# An antibody against an acidic patch of acyl carrier protein

This site on the acyl carrier protein from Xanthocytophaga posed a mixed chemical problem. Its carboxylates, which are costly to strip of water, lay among prolines and leucines that offered nonpolar surface to an antibody Fv.

Target: MNIINEKLRHILIDFEIDDRLIPDEALFSDDLGIPYRKIIKLSKRIEKGFSVKAPVSPQHNWNSIADIRNYLYTHIHYSESDC

Starting Fv: VH: QVQLVQSGAEVKKPGSSVKVSCKASGGTSSRYLISWVRQAPGQGLEWMGWIYHASGKTNYAQKFQGRVIITADESSNTAYMELNSLKSEDTAVYYCAKRPLGRSSSSGPSSRHGFDIWGQGTMVTVSS VL: DIVLTQTPLSLPVSLGDQASISCRSSQSLLNSNGNTHLHWYLQKPGQSPKLLIYKVSNRASGVPDRFSGSGSGTDFTLKISRVEAEDLGVYFCSQSTLALIGTFGAGTKLELK

All structures and outcomes here were computed, and none was checked by experiment. Numbering is sequential along each chain rather than following an antibody scheme.

## CDR-L3 and the heavy-chain loops

The first mutant carried light-chain Thr97Asn, at a CDR-L3 residue that grazed target Asp31 and Leu32. Its predicted grip was about as tight as before, so the starting design stayed. Asn97 held no lasting contact, suggesting that this position contributed little.

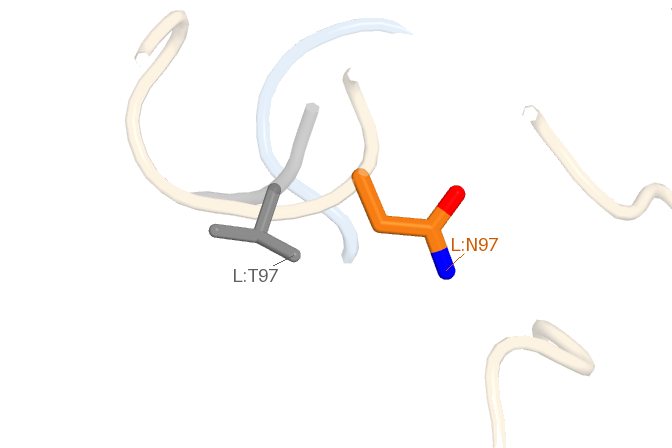
Light-chain Thr97Asn, with the old binder overlaid on the new pose: old side chain gray, new orange, and target residues, blue in other close-ups, too distant to draw. In every panel, a dashed line is a polar contact in that particular model; a bond that most other predictions lack is treated as absent in the text.

Heavy-chain Asn59Met, Leu101Gln and His113Lys came with light-chain Ser32Phe. Asn59 had no steady partner, Leu101 touched target Pro23, Ala26 and Asp31, His113 bonded to target Asp30 and Asp31, and Ser32 met target Pro35 and Tyr36. The set was predicted to be highly unfavorable for binding and was dropped. No reliable pose emerged, and no single substitution could be blamed.

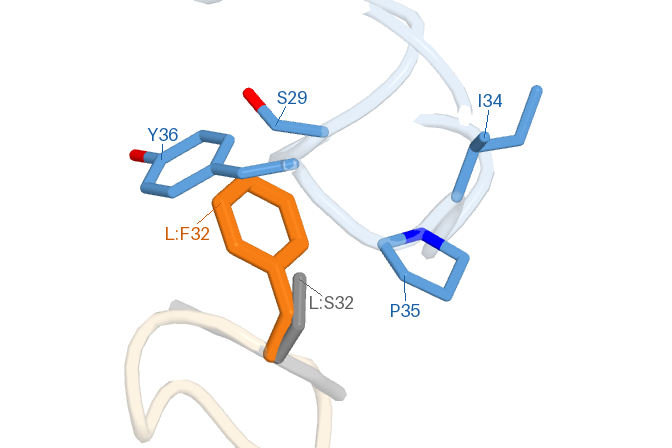
Light-chain Ser32Phe overlaid on the earlier pose, near target Pro35 and Tyr36.

Heavy-chain Lys57Phe replaced a CDR-H2 lysine that paired with target Asp24, touched Arg20 and bonded to the backbone of Asp19 and Ile22. With it applied, modelled binding persisted roughly unchanged, and lysine stayed. The ring lay along target Arg20 through Pro23, where packing may have compensated for the lost polar bonds.

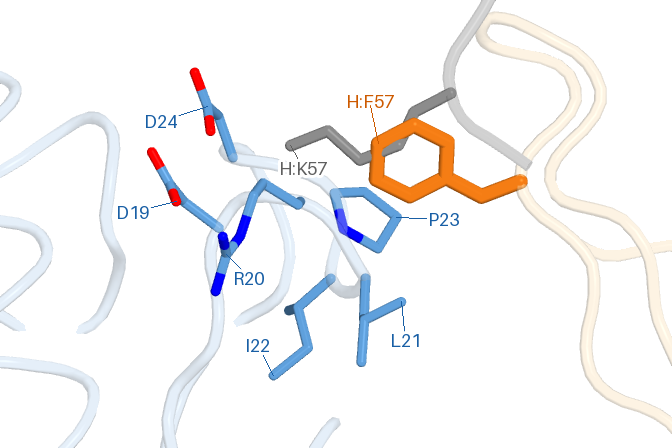
Heavy-chain Lys57Phe beside target Asp19 through Asp24.

## Around target Pro23, Glu25 and Asp31

Heavy-chain Arg31Lys, Tyr52Thr, Thr58Ile and Gly102Lys were combined. Arg31 and Tyr52 touched target Glu25, Tyr52 also covered target Pro23, Thr58 lacked a stable contact, and the Gly102 backbone bonded to target Asp31. Predicted binding afterward was far weaker, and the set was discarded. The pose was uncertain, leaving loss of the tyrosine ring as only one possible cause.

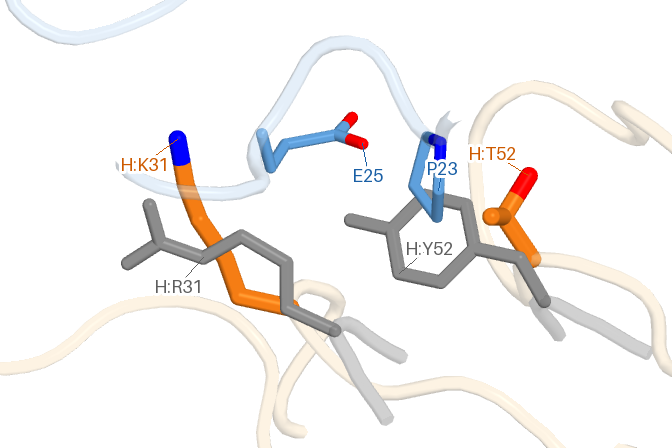
Heavy-chain Tyr52Thr and Arg31Lys near target Pro23 and Glu25.

Heavy-chain Tyr52Leu, Asn59Tyr and Arg99Gly accompanied light-chain Ser32Ala. Besides the Tyr52 and Ser32 contacts, this involved the salt bridge from Arg99 to target Asp31. Incorporating them was predicted to reduce affinity sharply, so none was kept. No dependable pose formed, though removing a positive partner for Asp31 plausibly contributed.

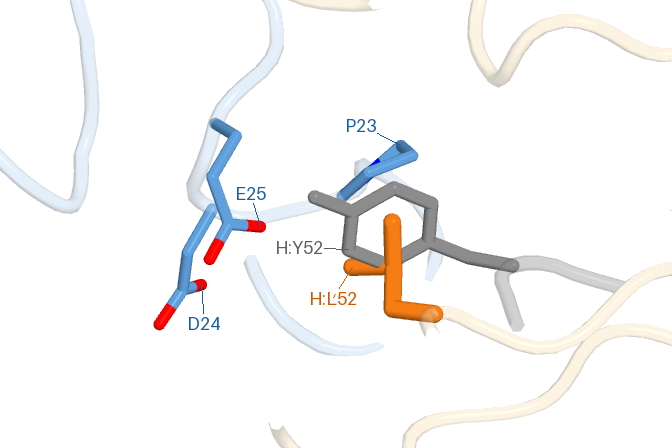
Heavy-chain Tyr52Leu near target Pro23, Asp24 and Glu25.

Heavy-chain Arg31Lys, Gly102Arg and Arg103Leu joined light-chain Ser32Lys. The old residues met target Glu25, Asp31, Asp67 and Pro35, respectively. The model indicated a weaker interface, and the starting design stayed. Losing the salt bridge to Asp67 may have mattered, but the pose was too uncertain to tell.

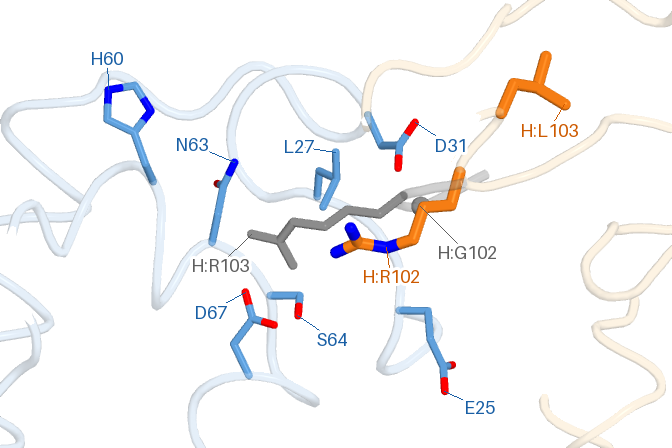
Heavy-chain Arg103Leu and Gly102Arg overlaid on the earlier pose, with target Leu27, Asp31 and Asp67.

## CDR-H3 and the light-chain loops

Heavy-chain Pro109Arg and His113Asn came with light-chain Ser32Leu and Asn35Tyr. Pro109 skimmed target Leu27 and Asp30, His113 and Asn35 both bonded to that aspartate, and Ser32 met target Pro35 and Tyr36. This mutant's computed grip was about the same, and it was not adopted. Arg109 grazed target Leu27 and Asn113 disengaged, while Leu32 rested against target Pro35 and Arg37, and Tyr35 against target Asp30. Packing perhaps offset the lost hydrogen bonds.

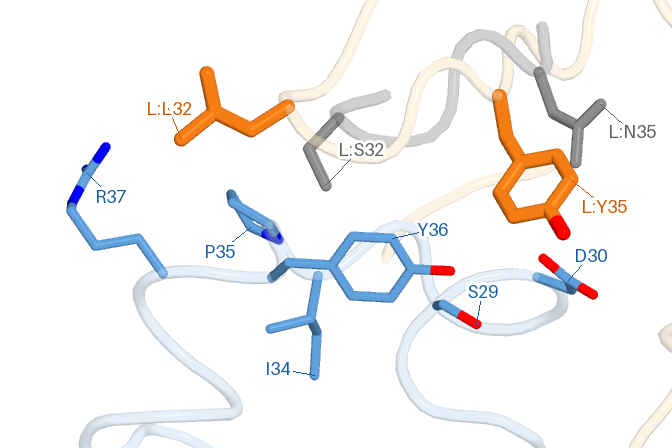
Light-chain Ser32Leu and Asn35Tyr with target Asp30, Pro35 and Arg37.

Heavy-chain Leu101Arg changed only the CDR-H3 leucine lying on target Pro23, Ala26 and Asp31. It was predicted to be strongly unfavorable for binding, and leucine stayed. No trustworthy pose remained. Despite the nearby acids, this spot probably needed a nonpolar side chain, consistent with the earlier mutant containing glutamine here.

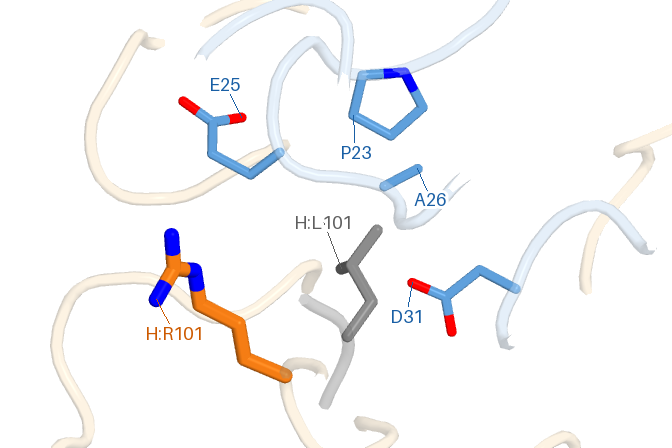
Heavy-chain Leu101Arg among target Pro23, Glu25, Ala26 and Asp31.

Light-chain Asn33Pro and Leu98Tyr were paired. Asn33 bonded to target Asp30 and touched Tyr36, while Leu98 lay against target Leu32 and Ile34. With both applied, predicted binding strengthened, making this the best design so far. Pro33 made no steady contact, whereas Tyr98 kept the leucine's partners and reached target Glu16. Light-chain Lys55 gained a bond to the target Asp30 backbone as light-chain Asn35 lost its bond to that residue. The ring's reach may have helped, but neither substitution was isolated.

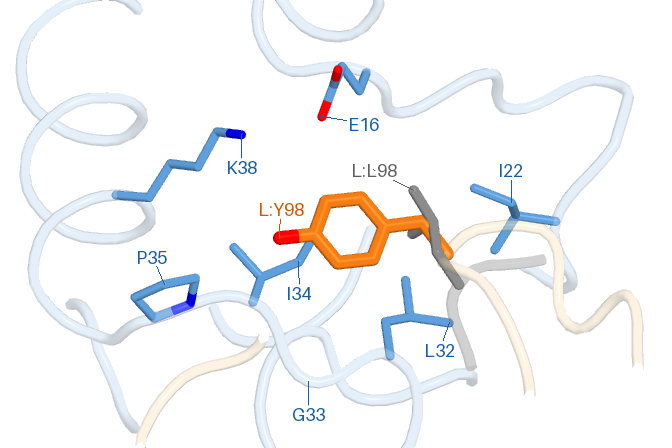
Light-chain Leu98Tyr with target Glu16, Leu32 and Ile34.

Heavy-chain His113Asp and light-chain His37Tyr replaced two histidines that contacted target Asp30 and Asp31. Modelled binding afterward was far weaker, and both were rejected. Without a credible pose, charge repulsion and crowding by tyrosine both remained possible explanations.

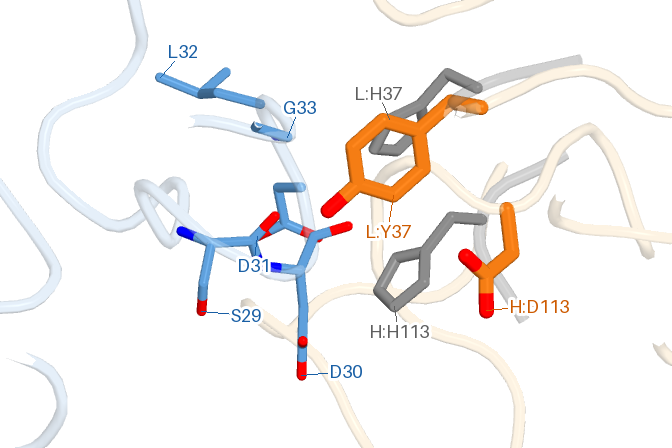
Light-chain His37Tyr and heavy-chain His113Asp overlaid on the earlier pose, near target Asp30 and Asp31.

Light-chain Lys55Arg altered the CDR-L2 residue bonded to the target Asp30 backbone. Incorporating it scarcely altered predicted affinity, so lysine stayed. Arg55 lost that contact while heavy-chain Arg112 gained a salt bridge to target Asp31, possibly an even trade.

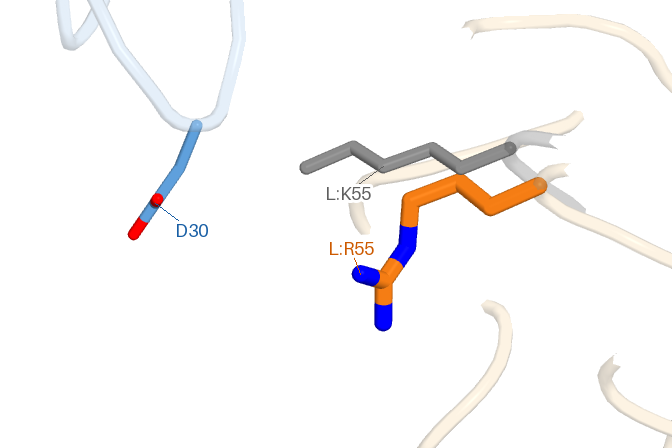
Light-chain Lys55Arg near target Asp30.

Heavy-chain His113Phe removed a histidine that touched target Asp30 and bonded to Asp31. The model left interface strength about intact, and the substitution was not kept. Phe113 had no stable partner, and heavy-chain Arg112 again paired with target Asp31. Histidine thus seemed dispensable, although both mutants placing a charge here had fared poorly alongside other changes.

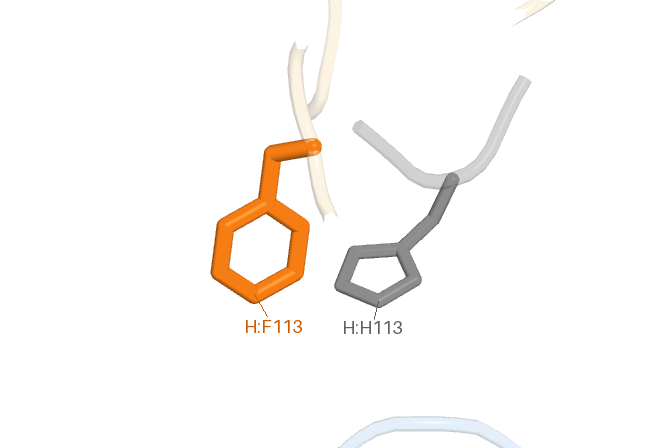
Heavy-chain His113Phe, with the old binder overlaid on the new pose and no target residue near enough to draw.

## The flanks of the interface

Heavy-chain Arg31Asn, Ala54Lys and Arg112His came with light-chain Tyr98Phe. Arg31 touched target Glu25, Ala54 and Arg112 had no steady contacts, and Tyr98 met target Glu16, Leu32 and Ile34. The predicted grip was tighter, and all four entered the best design so far. Asn31 still touched target Glu25, Lys54 and His112 stayed unengaged, and Phe98 only brushed target Leu32 and Gly33. Light-chain Leu100 regained packing against target Asp31, but other contacts were lost, leaving the gain unexplained.

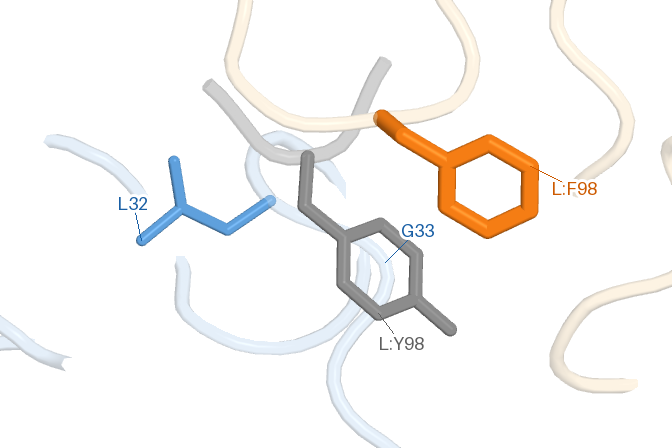
Light-chain Tyr98Phe near target Leu32 and Gly33, with the old binder overlaid on the new pose.

Light-chain Ala99Asp changed a CDR-L3 residue in glancing contact with target Asp31 and Leu32. It was computed to be favorable for binding and was carried forward. Asp99 touched the same residues just as lightly, so the contacts did not explain why an acid helped beside an acidic surface.

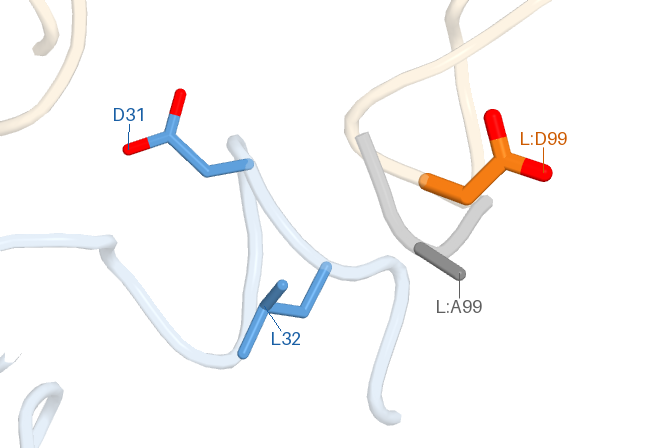
Light-chain Ala99Asp beside target Asp31 and Leu32.

Heavy-chain Lys57Gly removed the side chain engaging target Asp19, Arg20, Ile22 and Asp24. With it applied, predicted binding weakened, and lysine was retained. Gly57 held none of these contacts, and heavy-chain Tyr52 switched its hydrogen bond from target Glu25 to Asp24. Since phenylalanine had been tolerated earlier, reaching this loop probably mattered more than charge.

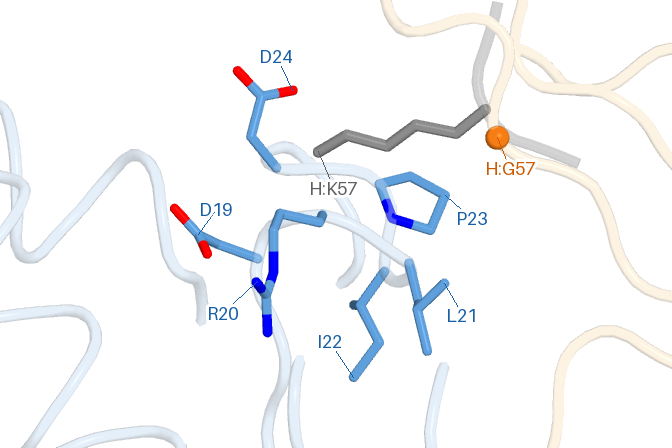
Heavy-chain Lys57Gly beside target Asp19 through Asp24.

Light-chain Pro33Asn reverted a proline that by then rested on target Ser29 and Tyr36. Predicted binding afterward was about the same, and proline stayed. Asn33 bonded to the backbone of target Ile34 and Tyr36 and packed against Pro35 and Tyr36, while light-chain Ser32 let go of that tyrosine. The loop apparently had two comparable ways to engage.

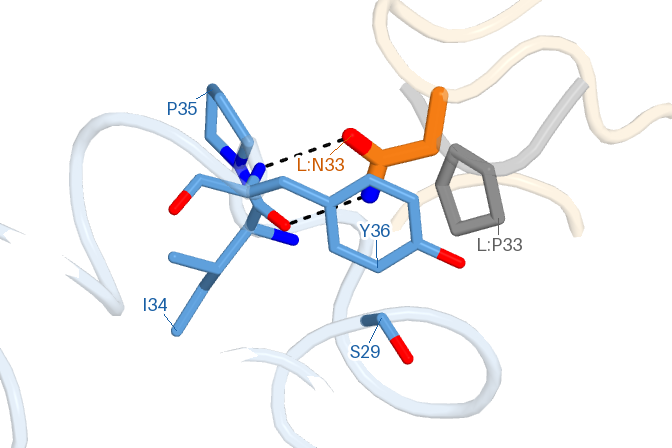
Light-chain Pro33Asn near target Ser29, Ile34, Pro35 and Tyr36, with the old binder overlaid on the new pose.

## The whole interface

The best design overall carried heavy-chain Arg31Asn, Ala54Lys and Arg112His with light-chain Asn33Pro, Leu98Phe and Ala99Asp. Its predicted binding was far better than at the start, with a confidently modelled interface.

Final Fv: VH: QVQLVQSGAEVKKPGSSVKVSCKASGGTSSNYLISWVRQAPGQGLEWMGWIYHKSGKTNYAQKFQGRVIITADESSNTAYMELNSLKSEDTAVYYCAKRPLGRSSSSGPSSHHGFDIWGQGTMVTVSS VL: DIVLTQTPLSLPVSLGDQASISCRSSQSLLNSPGNTHLHWYLQKPGQSPKLLIYKVSNRASGVPDRFSGSGSGTDFTLKISRVEAEDLGVYFCSQSTFDLIGTFGAGTKLELK

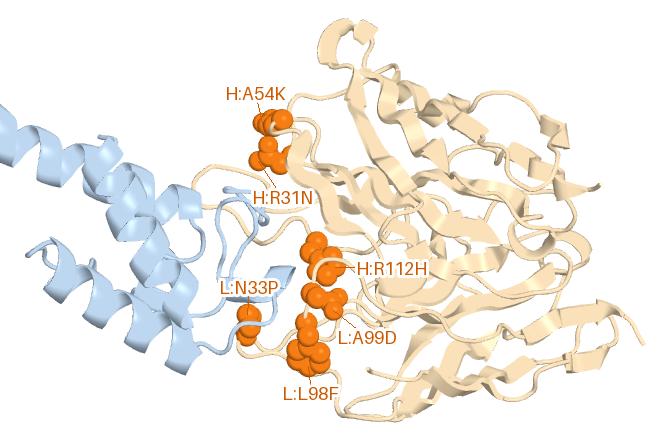
The final complex, with the target pale blue, the binder pale orange and side chains changed from the start as orange spheres.

The predictions favored nonpolar cover for target Pro23, supplied by heavy-chain Trp50, Tyr52 and Leu101 and light-chain Leu100. Around it, heavy-chain Arg99 and Arg103 paired with target Asp31 and Asp67, and hydrogen-bond donors met target Asp30: heavy-chain Ser110 and light-chain Asn31, Asn35 and His37. They also favored a side chain long enough to reach the target at heavy-chain 57, and aspartate over alanine at light-chain 99. An aromatic ring at light-chain 98 accompanied gains but was never tested alone.

The clearest things to avoid were arginine at heavy-chain 101 and glycine at heavy-chain 57. Combined mutants argued more tentatively against shrinking heavy-chain Tyr52, removing the salt-bridging arginines, replacing heavy-chain Gly102 or placing a charge at heavy-chain 113.